SdhE is a small bacterial protein, here from Pseudomonadota, that helps attach the FAD cofactor to succinate dehydrogenase.

Target sequence: MTEDQNASLDTRRKRLLYRANHRGTYENDLMIGGFVKARIAGMSEQELDEIEAVMEFPDAELADWLTGRKPIPAYADSPMLRRIREAALAGK

Starting minibinder, 87 residues: SPKEEVRRIYGILEGALSAIMAPILKTIVALKKKIRLNGGKATKEDAEALKLHKAMFQTELGKLRIVNRIKDSILRFLNGEPPLPPQ

In silico complex, binder last:
Amino acid sequence: MTEDQNASLDTRRKRLLYRANHRGTYENDLMIGGFVKARIAGMSEQELDEIEAVMEFPDAELADWLTGRKPIPAYADSPMLRRIREAALAGK
Amino acid sequence: SPKEEVRRIYGILEGALSAIMAPILKTIVALKKKIRLNGGKATKEDAEALKLHKAMFQTELGKLRIVNRIKDSILRFLNGEPPLPPQ
């Protein structure tokens, strides 16, 4: 996503994009931030809700799940979390 | 086998903790959405419930982390591997 496309995002999407890129760990900023940056302009409100839920998890758990070091547990499983993991494992 | 029995027993413990954690997380998500839809303003009750459920989630997550560490240590012992370092 270009800087011009980012500047046109609504407040909710801008805030979520900022949060996704400022997790505080290099792995999560790359995996989650990169995923969100590429897609957030086209996400539905339901997908935005799902991104917010994913960002409730601690960085340690997210890193383990998204890198494939540990399986996603039932309490955390969601279509969005699996999409992010698929993208991360594919090197995107 | 001993490894299969360890995985089975700790799978039951992990499942039980996950069953406790799932509704706590669902409540946190619902409260945060409610607050967002109310212009970012939380009632006293909703703010207190959110704080409580976040604390409850962290407590259960801490238990799950301990359970997983113990399981991994036992499996490493059965594999002849050195124990995991303390956290």

The site on SdhE combines acidic residues (Asp49, Glu52, Glu56, Glu61) with a largely nonpolar surface (Ala53, Phe57, Pro58, Tyr75). The binder covers it with helices 1 and 2.

All structures here, and all verdicts on binding, are computed rather than measured. Each mutant is built on and compared with the reference, the best design so far. Residues belong to the binder unless marked as the target's.

## Lys54→Gln

Lys54, on helix 2, only grazes target Glu56. If we make Lys54→Gln, do we lose affinity?

Prediction: No, affinity is about the same. Gln54 has no lasting target contact, suggesting that the lysine contributes little. The starting design remains the reference.

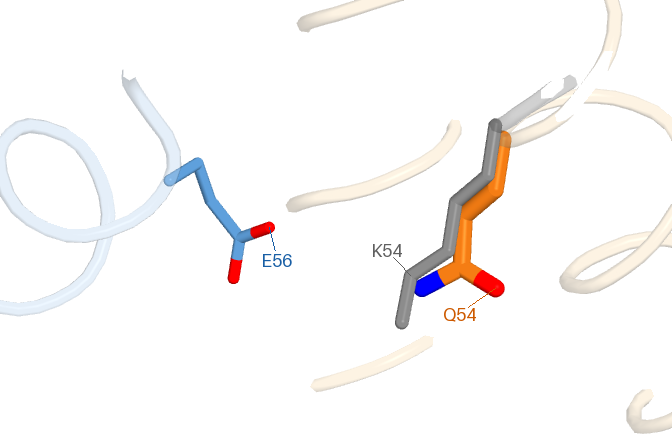
Lys54→Gln beside target Glu56, with the old side chain gray, the new one orange and the target's residues blue. Throughout, dashed lines are the polar contacts of just the one model drawn; the text goes by what most predictions agree on, which may be fewer bonds.

## Phe57→Val

Binder Phe57, on helix 2, rests against target Tyr75. Would we expect Phe57→Val to bind less well than the reference?

Prediction: Yes, far less well. The mutant cannot be placed reliably on SdhE. Valine is probably too short to replace the aromatic ring's packing.

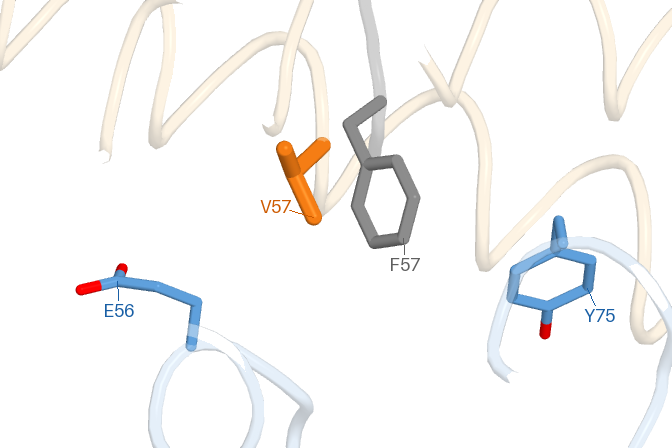
Phe57→Val with target Glu56 and Tyr75.

## Lys33→Ser + Arg36→Tyr

On helix 1, both residues form salt bridges with target Asp49. Arg36 also pairs with target Glu52 and lies against the like-charged target Arg12. Does Lys33→Ser + Arg36→Tyr enhance binding?

Prediction: No, binding is greatly diminished. Tyr36 still meets target Arg12, Ser33 only brushes target Arg12 and Asp49, and packing shifts elsewhere. The lost salt bridges likely matter, though the swaps cannot be judged separately.

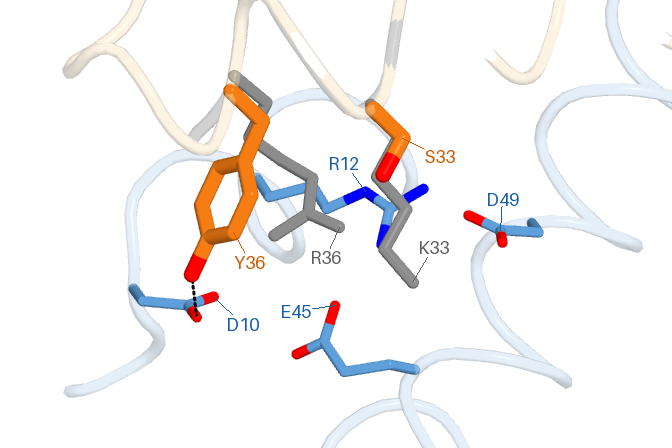
Lys33→Ser + Arg36→Tyr near target Arg12 and Asp49, with the old binder overlaid on the new pose.

## Val29→Gly + Lys32→Asp

On helix 1, Val29 touches target Ala53, while Lys32 bridges to target Glu56 near target Arg19. Is Val29→Gly + Lys32→Asp an improvement or a regression?

Prediction: A large regression, with no dependable binding geometry. Glycine may cost packing and helix stability, while aspartate may repel target Glu56.

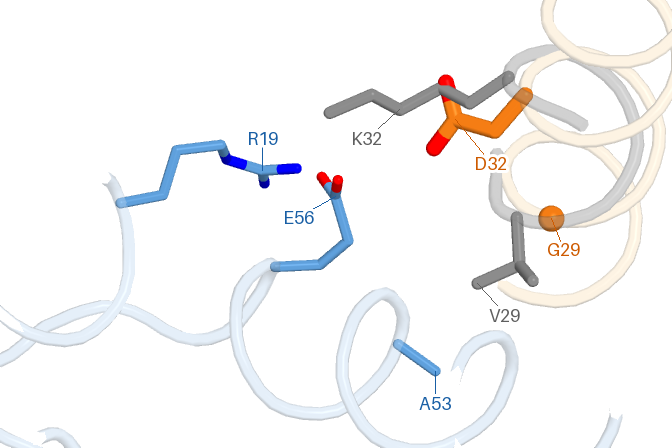
Val29→Gly + Lys32→Asp overlaid on the earlier pose, with target Arg19, Ala53 and Glu56.

## Val29→Trp + Leu61→Arg

Val29 sits on target Ala53, and Leu61, on helix 2, lies against target Pro58 and Glu61. Would Val29→Trp + Leu61→Arg help or hurt the interaction?

Prediction: It would hurt. Trp29 reaches target Ala53 and Glu56, but Arg61 hardly engages the leucine's partners, and Arg36 loses its bridge to target Glu52. Either swap could be disturbing the fit.

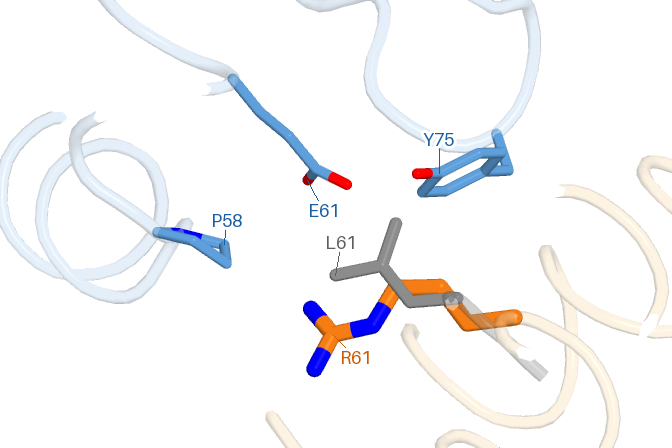
Leu61→Arg with target Pro58, Glu61 and Tyr75.

## Arg65→Tyr

Arg65, on helix 2, forms a salt bridge with target Glu61. If we make Arg65→Tyr, does affinity fall?

Prediction: Yes, steeply. The binder's placement becomes uncertain, plausibly because a neutral ring cannot replace the charge pair.

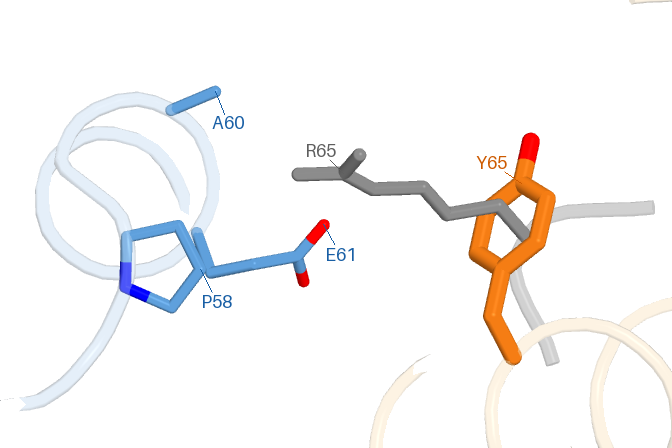
Arg65→Tyr with target Pro58, Ala60 and Glu61.

## Lys54→Asn + Leu61→Asn

Lys54 skims target Glu56, while Leu61 covers target Pro58 and Glu61. Should we anticipate weaker binding from Lys54→Asn + Leu61→Asn?

Prediction: Yes, much weaker, and no convincing complex emerges. Since position 54 tolerates glutamine, losing the nonpolar leucine is the likelier cause, though this pair does not isolate it.

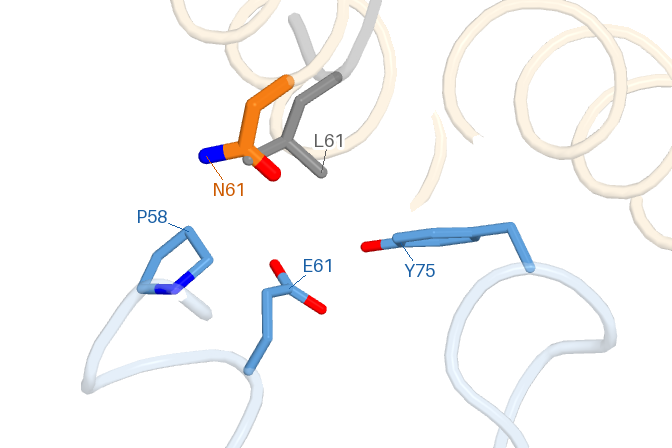
Leu61→Asn with target Pro58, Glu61 and Tyr75.

## Lys33→Tyr

Lys33 pairs with target Asp49. Is binding enhanced by Lys33→Tyr?

Prediction: No, it drops sharply, and the docking is unreliable. This acidic patch seems to need a positive partner even with Arg36 present, although tyrosine's bulk could also interfere.

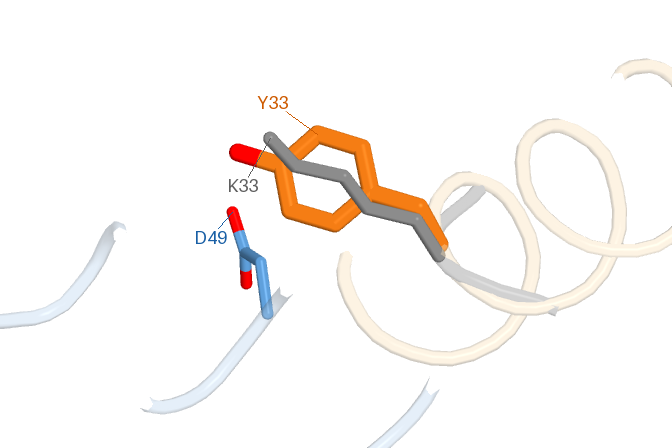
Lys33→Tyr overlaid on the earlier pose, beside target Asp49.

## Met21→Glu + Arg36→Asp

Met21, on helix 1, leans on target Tyr75, and Arg36 bridges target Asp49 and Glu52. Is Met21→Glu + Arg36→Asp a step forward or back for binding?

Prediction: A long step back, leaving no trustworthy structure of the complex. Both swaps are suspect: one puts charge into a nonpolar contact, and the other sets an acid against acids.

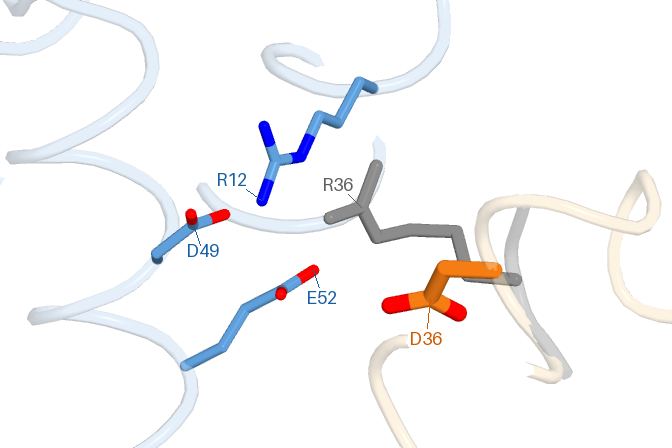
Arg36→Asp overlaid on the earlier pose, with target Arg12, Asp49 and Glu52.

## Lys54→Asp + Ser73→Asn

Lys54 lightly touches target Glu56, while Ser73, further along helix 2, has no regular target partner. Would Lys54→Asp + Ser73→Asn help or hurt?

Prediction: It would hurt badly. Neither new residue holds a target contact, and Leu64 gains one with target Tyr75, so contacts do not explain the drop. Repulsion between Asp54 and target Glu56 is one possibility.

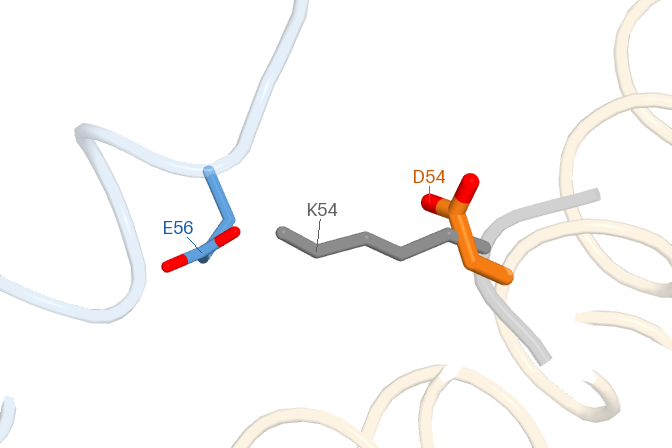
Lys54→Asp beside target Glu56.

## Asn68→Asp

Asn68, on helix 2, makes no persistent contact with SdhE. If we make Asn68→Asp, do we lose affinity?

Prediction: No, we gain it, and this mutant becomes the reference. Asp68 also lacks a steady partner, so the reason is unclear, though longer-range electrostatics may contribute.

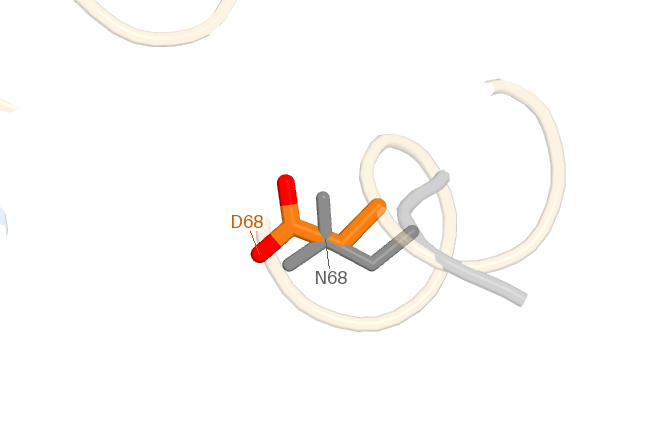
Asn68→Asp, with no target residue near enough to draw.

## Ile28→Glu

In the new reference, Ile28 on helix 1 presses against target Glu56. Would we expect Ile28→Glu to bind less well?

Prediction: Yes, by a wide margin. No clear binding arrangement appears, probably because a packing contact gives way to two neighbouring negative charges.

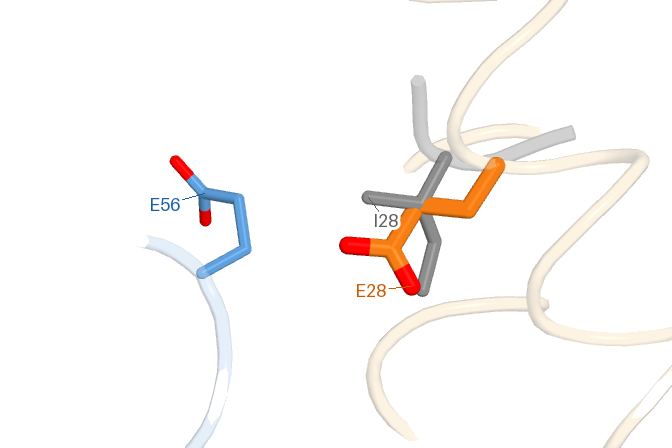
Ile28→Glu beside target Glu56.

## Gln58→Met

Gln58, on helix 2, just reaches target Pro58. Does Gln58→Met enhance binding?

Prediction: Yes, and the swap joins Asp68 in the reference. Met58 settles against target Pro58, whose nonpolar ring likely suits methionine better than a polar amide.

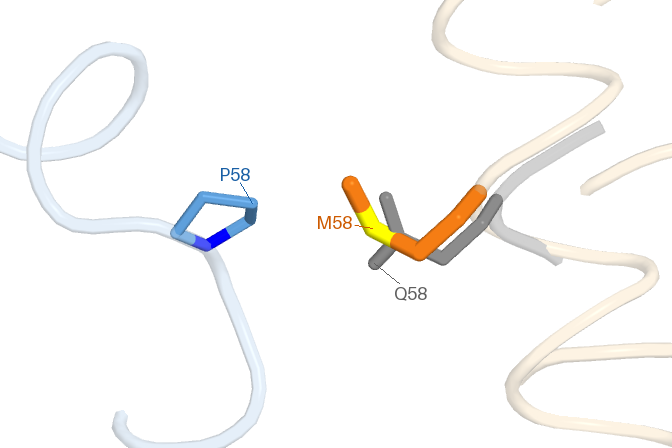
Gln58→Met beside target Pro58.

## Arg65→Glu

Arg65 still pairs with target Glu61. For binding, is Arg65→Glu an improvement or a regression?

Prediction: A severe regression. Glu65 puts a negative charge beside target Glu61. Together with the tyrosine mutant, this suggests that position 65 needs its positive charge.

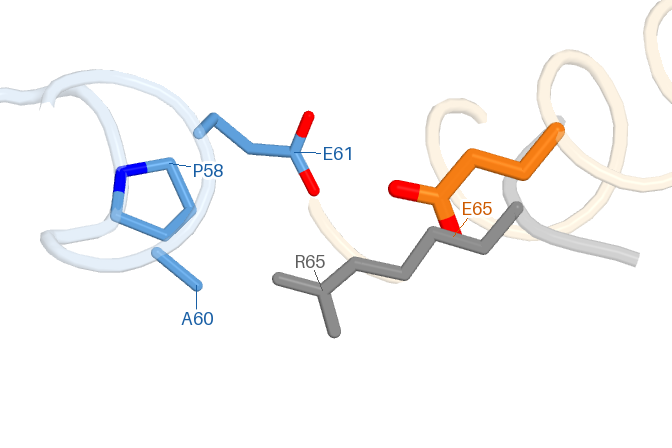
Arg65→Glu with target Pro58, Ala60 and Glu61.

## Tyr10→Lys

Tyr10, on helix 1, has no sustained target contact. Would Tyr10→Lys help or hurt the interaction?

Prediction: It would hurt greatly, leaving the binder's position in doubt. The contacts offer no explanation; perhaps tyrosine supports the binder's own fold.

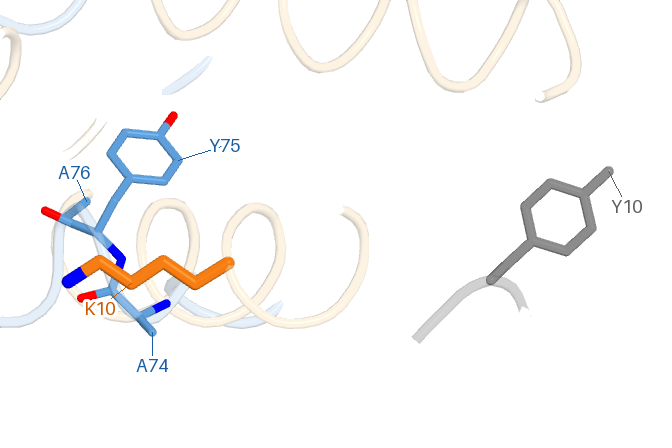
Tyr10→Lys overlaid on the earlier pose, with target Ala74, Tyr75 and Ala76.

## Ser18→Val

Ser18, on helix 1, tucks against target Tyr75. If we make Ser18→Val, does affinity suffer?

Prediction: Yes, heavily. Val18 still touches target Tyr75, so no lost partner accounts for it. The spot may need serine's small size or its hydroxyl.

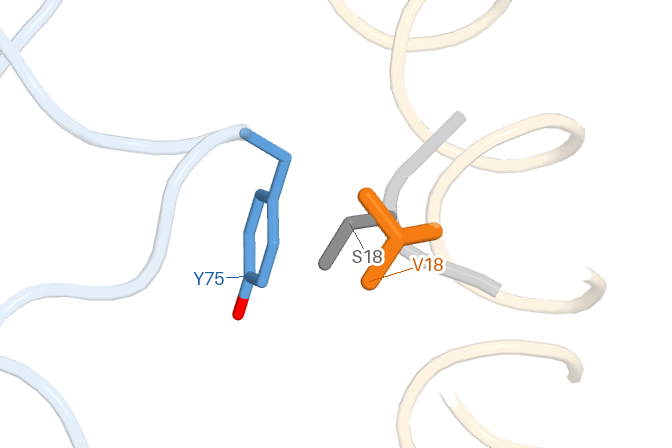
Ser18→Val beside target Tyr75.

## Leu64→Phe + Ile74→Ala

On helix 2, Leu64 meets target Tyr75, while Ile74 has no stable target contact. Should we anticipate weaker binding from Leu64→Phe + Ile74→Ala?

Prediction: No, stronger, and both swaps are kept. Phe64 spans target Pro73 and Tyr75, Ser18 now touches target Ala74, and Asp68 gains a salt bridge with target Lys70. Broader aromatic packing is a plausible reason, but neither swap is tested alone.

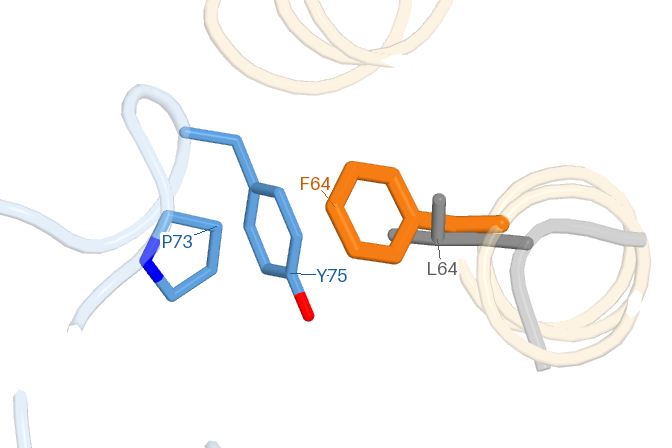
Leu64→Phe with target Pro73 and Tyr75.

## What SdhE wants from a binder

The best design of the series carries Gln58→Met + Leu64→Phe + Asn68→Asp + Ile74→Ala. It is predicted to bind far better than the start, with a confidently modelled interface.

Final sequence: SPKEEVRRIYGILEGALSAIMAPILKTIVALKKKIRLNGGKATKEDAEALKLHKAMFMTELGKFRIVDRIKDSALRFLNGEPPLPPQ

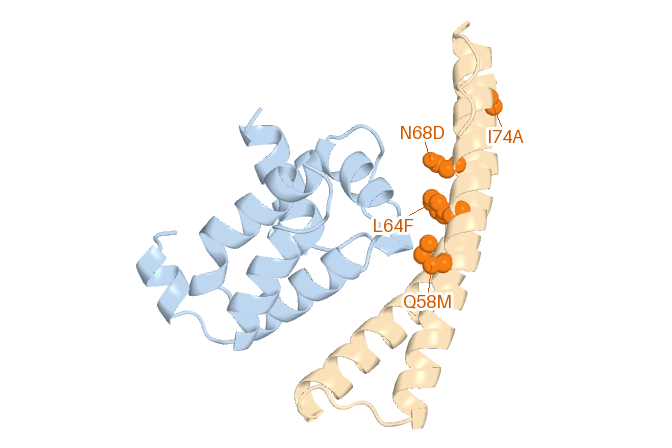
The final complex, with the target pale blue, the binder pale orange and side chains that differ from the start as orange spheres.

The predictions favor positive side chains opposite the target's acids: Lys32 for target Glu56, Lys33 for target Asp49, Arg36 for target Asp49 and Glu52, and Arg65 for target Glu61. Position 68 favors an acid instead, which in the final model pairs with target Lys70.

They also favor close nonpolar packing. Met21, Phe57 and Phe64 gather around target Tyr75, Met58 and Leu61 cover target Pro58, Leu25 and binder Phe57 meet target Phe57, and Val29 sits on target Ala53. Position 18 appears to suit a small polar residue, as the final Ser18 hydrogen-bonds to the backbone of target Tyr75.

The predictions argue against removing or reversing the salt-bridging charges, placing acids near target Glu56, shrinking binder Phe57 or making Leu61 polar. Even residues without a steady target contact deserve care, as Tyr10 shows.